Designing a minibinder against endoglucanase Cel5A

The binder covers a surface of Cel5A, a cellulose-cleaving enzyme from Eubacterium cellulosolvens, made up of a loop rich in tryptophan and glycine and an adjoining patch of aromatic side chains. The binder itself is helical and 88 residues long. All structures and outcomes described here come from computation, not from measurement.

Target sequence: MGSSHHHHHHSSGLVPRGSHMSSGADSGEIILFSGSNHADFKAWGGDDWPSAFEISPKYEPMKLDLNKNFEIKVDYNGADIVLIFARWDKDIWAQISPYYVVDGTAVFTKEQIAKAYGSDDFSGLDYIAVKPLPSEEGVTVTKVSGIYTNGGSED

Starting binder: SYDEMEEFAEILIRRLRAAGYEEDADYVERILRRYKRAKRAGDEELAAELEEEAKRRVQKLKHTIDRRVMREVNEEFREEKRRRRRRQ

Predicted structure:
Amino acid sequence: MGSSHHHHHHSSGLVPRGSHMSSGADSGEIILFSGSNHADFKAWGGDDWPSAFEISPKYEPMKLDLNKNFEIKVDYNGADIVLIFARWDKDIWAQISPYYVVDGTAVFTKEQIAKAYGSDDFSGLDYIAVKPLPSEEGVTVTKVSGIYTNGGSED
Amino acid sequence: SYDEMEEFAEILIRRLRAAGYEEDADYVERILRRYKRAKRAGDEELAAELEEEAKRRVQKLKHTIDRRVMREVNEEFREEKRRRRRRQ
């Protein structure tokens, strides 16, 4: 099946995560984006504003429950990235560097996000984005996901 | 000389005012004035910070104002860039 998004793409290497890893119970991965988005840091104007992923939680149902303990993972290549959590009426623009990067995947923890945002209460959150840091090449983001840690439940 | 931040901001200010978004226009104008001053003084670090602040405000505007306004800004900006290329 060479015409779909290739998984670098051998048949047994078909994204096994689809059928084997979409469990909700122990390590459930919640896909927020899968594809290929590109952003350049220096662009002005146009629809290619420098954001390789963005979502407005007030207008799009958020699949990831931000009240749980979570991590956000971003698969990318190119420029280094930051995660943005923003709330316009409070003038909050939290810019978060990855907690770590391994094999082209950046991981952001709820603890670091909340520290930058100033609260772990994300009610009223307006904007989540992945953006490149200054670079010549820009960034391509291929996946954004959330994963609950410690079962994702406080009780 | 041509500066994309200045050109974009000038278009944005005018369109915001025309559409009744006076406070947003005033805010962008303040950033632009400070940006121009920083550039004239050779303070490139401050100029970069102000450009980044302008980008953050534009992201907010994309999500808070009538989408037609931002579309018109982008269209006018693109046309102005084409005009400048023809003069080369």

At the outset, the target's loop residue Trp44 is surrounded by the binder's Glu4, Met5 and Phe8 from helix 1, Glu51 and Lys55 from helix 3, and Phe77 from helix 4. Helix 3 continues across the target's Trp93, Tyr127 and Trp88. Each step modifies the template, meaning the best design so far, and is judged against it.

The first step changes His63 to Thr in helix 3, and computed binding goes up. The histidine lies against the target's Trp88 and Tyr127. Threonine keeps the Tyr127 contact, touches the target's Ser56 and hydrogen bonds to Trp88, which suggests that a small hydroxyl-bearing side chain suits this spot. The binder's Gln59 also settles against Tyr127, while its Asn74 loses some contact with the target's Gly46. Thr63 enters the template.

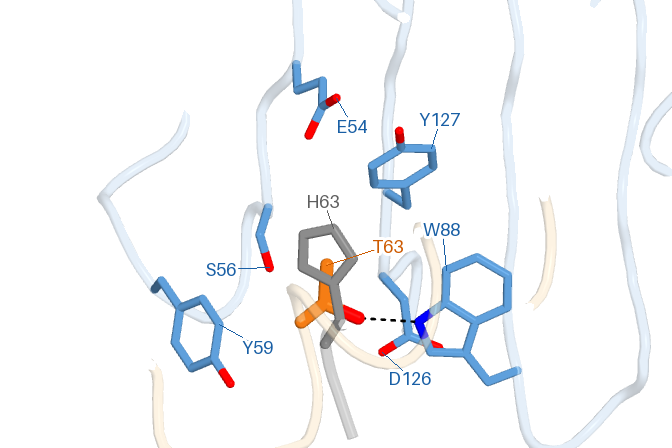
His63 to Thr near the target's Ser56, Trp88 and Tyr127, with the old side chain gray, the new one orange and target residues blue. These views use one predicted model apiece and draw its polar contacts as dashes; the text counts only contacts that most of the models share.

Changing Phe8 to Leu together with Arg56 to Lys is predicted to weaken binding sharply. In the template, Phe8 covers the target's Trp44, Gly45 and Trp49, and Arg56 lies on its Trp93. The variant cannot be placed reliably. Both changes remove a flat group suited to tryptophan rings, so either could be responsible.

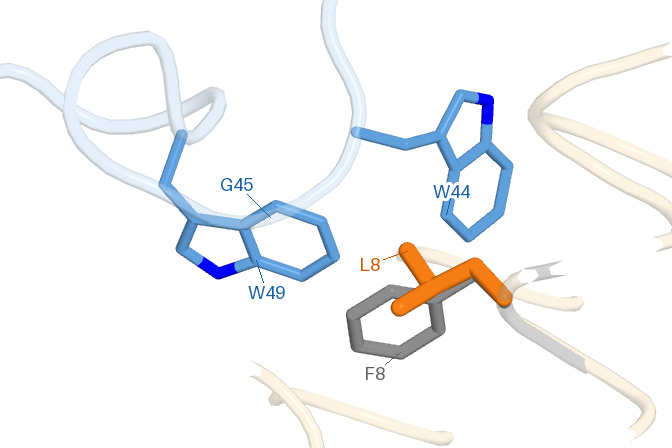
Phe8 to Leu, laid onto the template's pose, with the target's Trp44, Gly45 and Trp49.

With Glu52 to Lys and Thr63 to Ile, the binder is far less likely to bind, by the model. Its position on the target becomes uncertain. Lysine reverses the charge that forms a salt bridge with the target's Lys131, and isoleucine lacks the hydroxyl for bonding to Trp88. The two effects cannot be separated here.

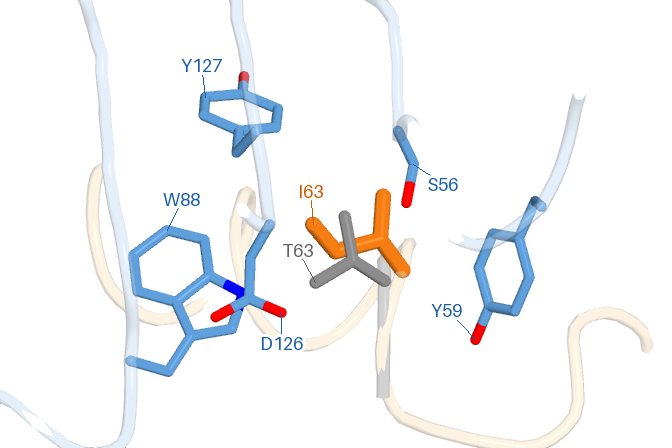
Thr63 to Ile, laid onto the template's pose, with the target's Ser56, Trp88 and Tyr127.

Next comes Lys60 to Tyr, for which computed binding falls steeply. Both side chains rest against the target's Trp88, so the contacts do not explain the drop. A flexible, charged chain may simply fit beside this ring better than a rigid aromatic one.

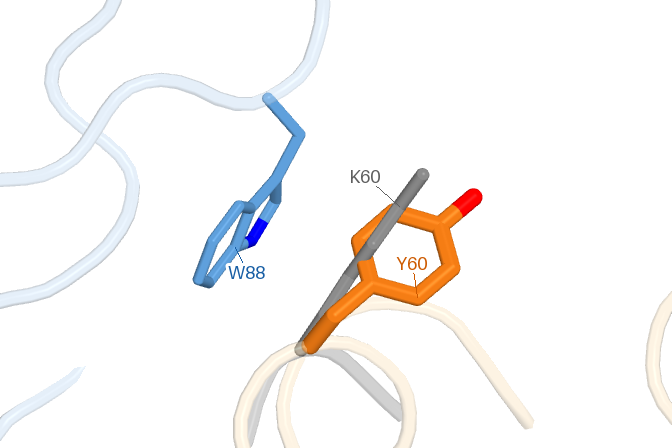
Lys60 to Tyr beside the target's Trp88.

Arg56 to Glu, paired with Gln59 to Trp, makes binding much less likely in the model. The template's Arg56 and Gln59 share the target's Trp93, and Gln59 also hydrogen bonds to Tyr127. No dependable arrangement emerges for the variant. Glutamate gives up a possible cation–π attraction and tryptophan may crowd the site, but neither is tested alone.

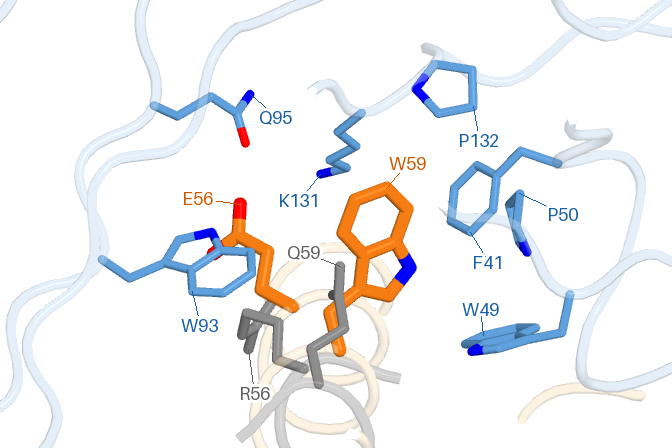
Gln59 to Trp and Arg56 to Glu, with the target's Trp49, Trp93 and Lys131.

When Lys55 to Gln is combined with Gln59 to Phe, computed binding goes down. Gln55 preserves the lysine's hydrogen bond to the backbone of the target's Phe41 and its contact with Trp44. Phe59 loses the hydrogen bond to Tyr127 but spreads over the target's Trp49, Pro50, Trp93, Tyr127 and Lys131. That broader footprint is not enough to displace the template.

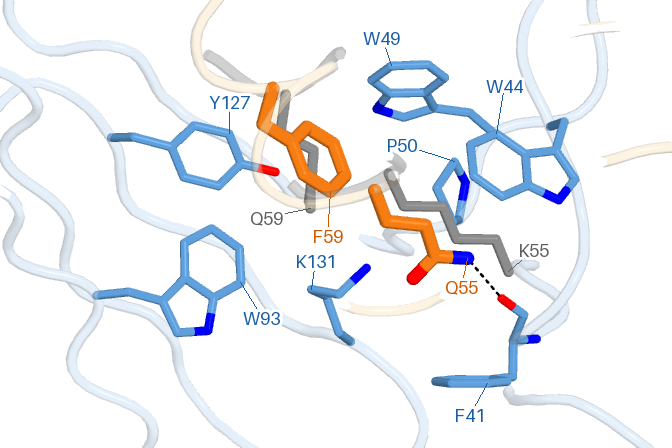
Gln59 to Phe and Lys55 to Gln, with the target's Phe41, Trp44, Trp49, Trp93 and Tyr127.

Taken alone, Lys55 to Gln is predicted to weaken binding greatly. The model no longer settles on a binding position. Since glutamine can make the same contacts, as the previous step shows, the missing ingredient may be lysine's positive charge beside the target's Trp44. The milder loss in that step suggests that Phe59 partly compensates.

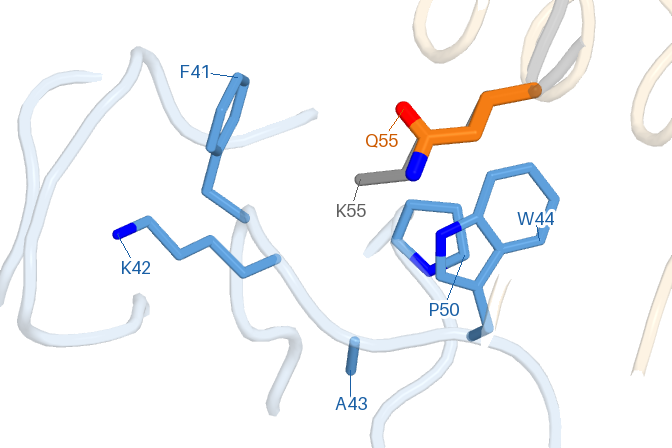
Lys55 to Gln, laid onto the template's pose, with the target's Phe41, Lys42 and Trp44.

The following step changes Gln59 to Ala, and the design is more likely to bind, by the model. Alanine gives up the hydrogen bond to the target's Tyr127 yet still touches both that ring and Trp93. In helix 4, the binder's Arg78 gains a hydrogen bond to the backbone of the target's Gly46. A small, helix-favoring residue may let the binder seat more comfortably, and the glutamine's bond appears dispensable. Ala59 is carried forward.

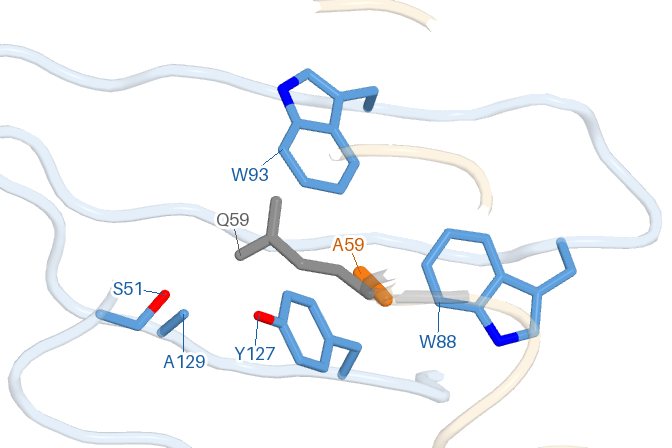
Gln59 to Ala, with the target's Trp88, Trp93 and Tyr127.

Glu51 to Tyr, made along with Arg67 to Lys, is predicted to strengthen binding. Like the glutamate, Tyr51 touches and hydrogen bonds to the target's Trp44, and it adds a hydrogen bond to the backbone of Lys42. In helix 4, Arg67 only grazes the target's Tyr59 and Glu60, and Lys67 has no lasting contact. The tyrosine is the more plausible source of the gain, though it is not isolated. Both changes join the template.

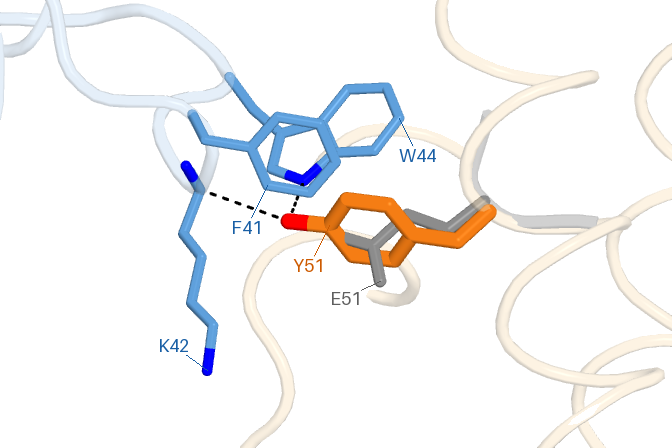
Glu51 to Tyr, with the old binder laid onto the new pose, beside the target's Phe41, Lys42 and Trp44.

Computed binding goes down when Tyr51 to Asn is paired with Asn74 to Thr. Asn51 keeps its hold on the target's Trp44 but loses the bond to the Lys42 backbone. Thr74 lets go of the target's Gly45 and Gly46, where asparagine makes a backbone hydrogen bond. The binder's Glu4 and Lys62 pick up contacts with Trp44 and Trp49 respectively, apparently too little to offset the looser grip on the loop backbone.

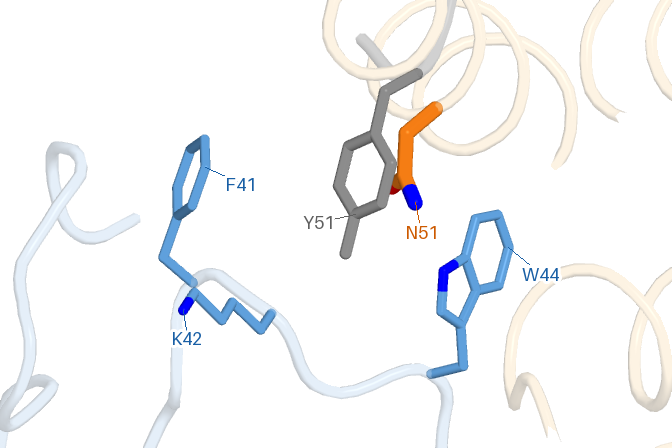
Tyr51 to Asn, with the target's Phe41, Lys42 and Trp44.

Met5 to Val with Ala54 to Phe leaves the design far less likely to bind, by the model. Both binder positions touch the target's Trp44 before and after, but the binder shifts. Its Asn74 and Arg78 lose their hydrogen bonds to the target's Gly46, and Arg78 leaves Asp47. Shortening one wall around Trp44 while enlarging another may reshape the pocket enough to pull helix 4 off the loop.

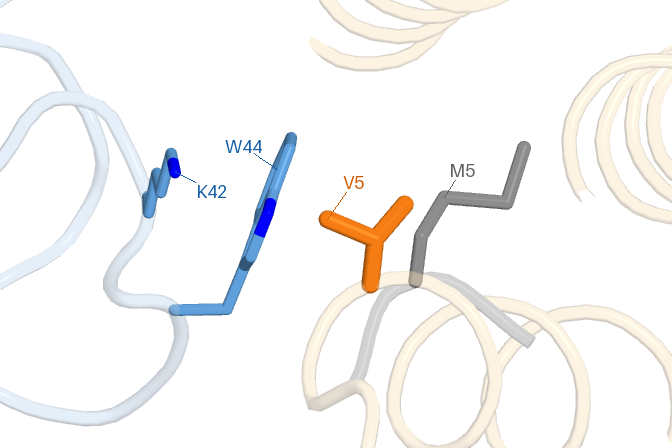
Met5 to Val, with the target's Lys42 and Trp44.

For Thr63 to Leu, computed binding drops heavily. Leucine cannot replace the threonine's hydrogen bond to the target's Trp88, and the predicted complex becomes unreliable. Together with the histidine and isoleucine variants, this points to a need for a compact polar residue here.

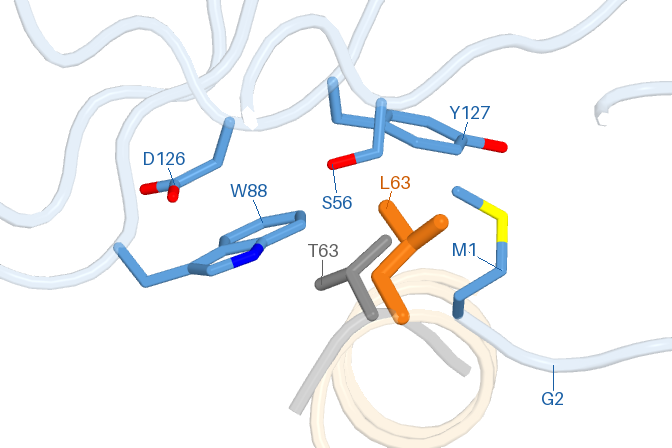
Thr63 to Leu, laid onto the template's pose, with the target's Ser56, Trp88 and Tyr127.

The pair Glu52 to Lys and Lys67 to Asn is predicted to weaken binding severely. In the current template, Glu52 rests against the target's Phe41, while Lys67 has no persistent partner. The variant finds no well-defined position. The charge reversal is the likelier cause, as it features in an earlier large loss too, but it always comes with another change.

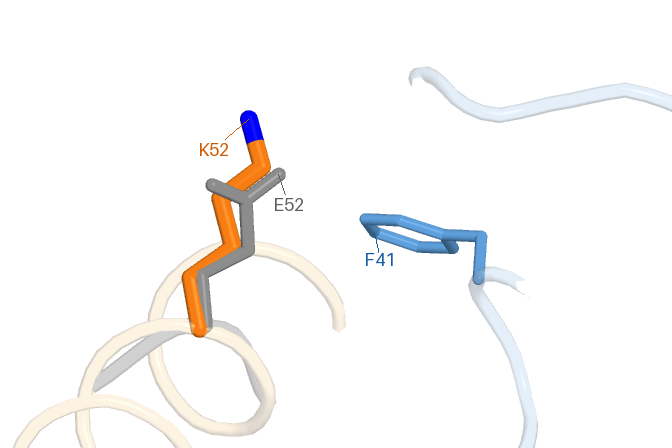
Glu52 to Lys, laid onto the template's pose, beside the target's Phe41.

Changing Lys60 to Phe makes binding far less likely, by the model. The lysine lies along the target's Trp88, whereas the variant has no trustworthy placement. With tyrosine faring similarly, the site seems to prefer lysine's charge or flexibility to another ring.

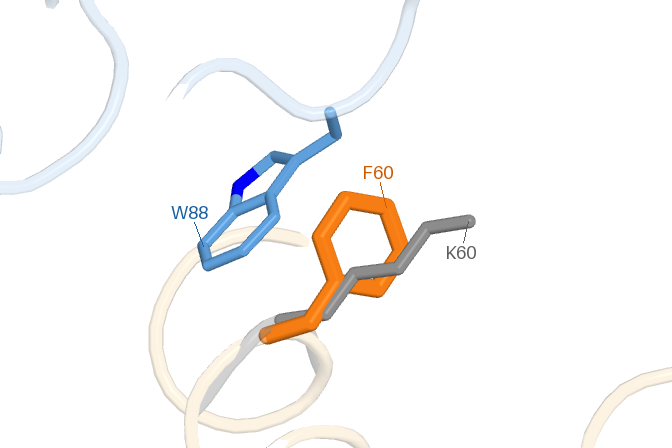
Lys60 to Phe, laid onto the template's pose, beside the target's Trp88.

After Glu75 to Tyr in helix 4, computed binding goes down a long way. Neither side chain keeps in contact with the target, yet the binder moves and its Val58 comes to touch the target's Trp44. The contacts do not account for the loss, which may arise within the binder itself.

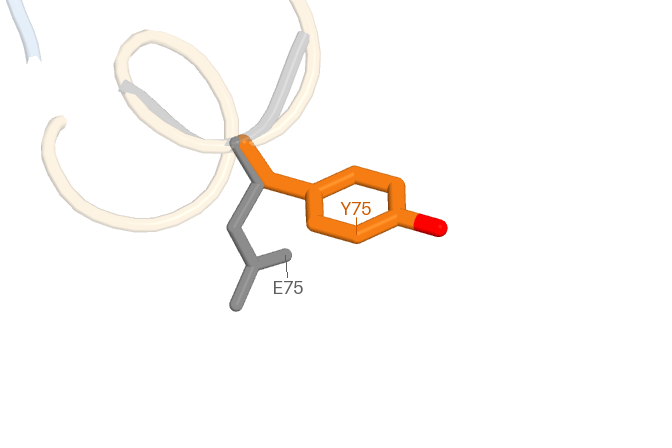
Glu75 to Tyr, with the old binder laid onto the new pose and no target residue close enough to draw.

Thr63 to Leu, this time with Ile65 to Val, is predicted to weaken binding substantially. The hydroxyl that bonds to the target's Trp88 is removed again, and the placement is again uncertain. Ile65 sits in a binder loop without regular target contact. Leu63 causes a large loss on its own, so little can be said of the valine except that it offers no rescue.

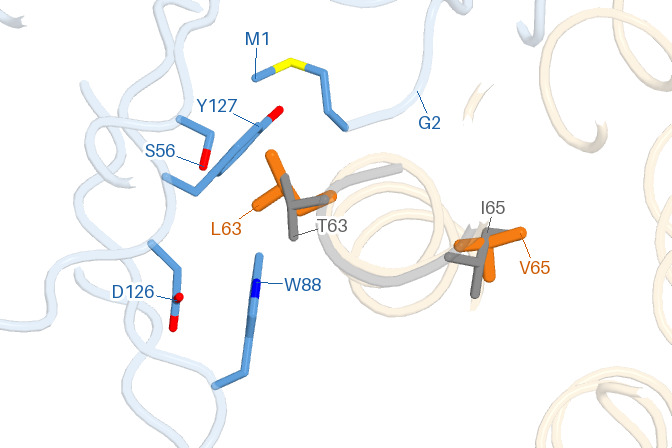
Thr63 to Leu and Ile65 to Val, laid onto the template's pose, with the target's Ser56, Trp88 and Tyr127.

The best design overall carries His63 to Thr, Gln59 to Ala, Glu51 to Tyr and Arg67 to Lys. By the model, it is far more likely to bind than the starting binder, and its interface is predicted with confidence.

Final binder: SYDEMEEFAEILIRRLRAAGYEEDADYVERILRRYKRAKRAGDEELAAELYEEAKRRVAKLKTTIDKRVMREVNEEFREEKRRRRRRQ

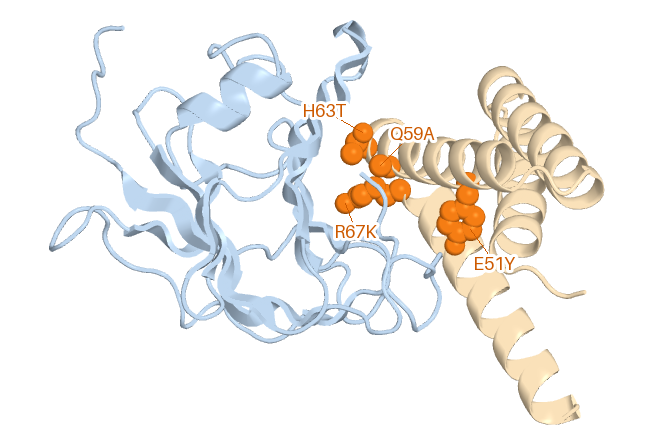
The whole final complex, with the target pale blue, the binder pale orange and side chains that differ from the start as orange spheres.

The predictions favor a binder that encloses the target's Trp44 and grips the backbone around it. The binder's Met5, Phe8, Ala54 and Phe77 supply the nonpolar lining, while a hydrogen-bonding aromatic at 51 and a lysine at 55 reach the backbone of the target's Lys42 and Phe41. From helix 4, Asn74 and Arg78 bond to the target's Gly46, and Arg78 and Lys81 pair with its Asp47 and Asp48.

On the aromatic patch, the predictions favor small or positively charged side chains: alanine at binder position 59 against Trp93 and Tyr127, and lysine at 60 and threonine at 63 against Trp88. The binder's Arg56 stays on Trp93, and its Lys62 forms a salt bridge with the target's Glu54.

The clearest things to avoid in the binder are aromatic rings at 60, leucine at 63, glutamine at 55 and tyrosine at 75, even though that last position lies off the interface. Reversing the charge at 52 or 56, or resizing the residues that line the Trp44 pocket, also looks unfavorable, although that evidence comes only from paired changes.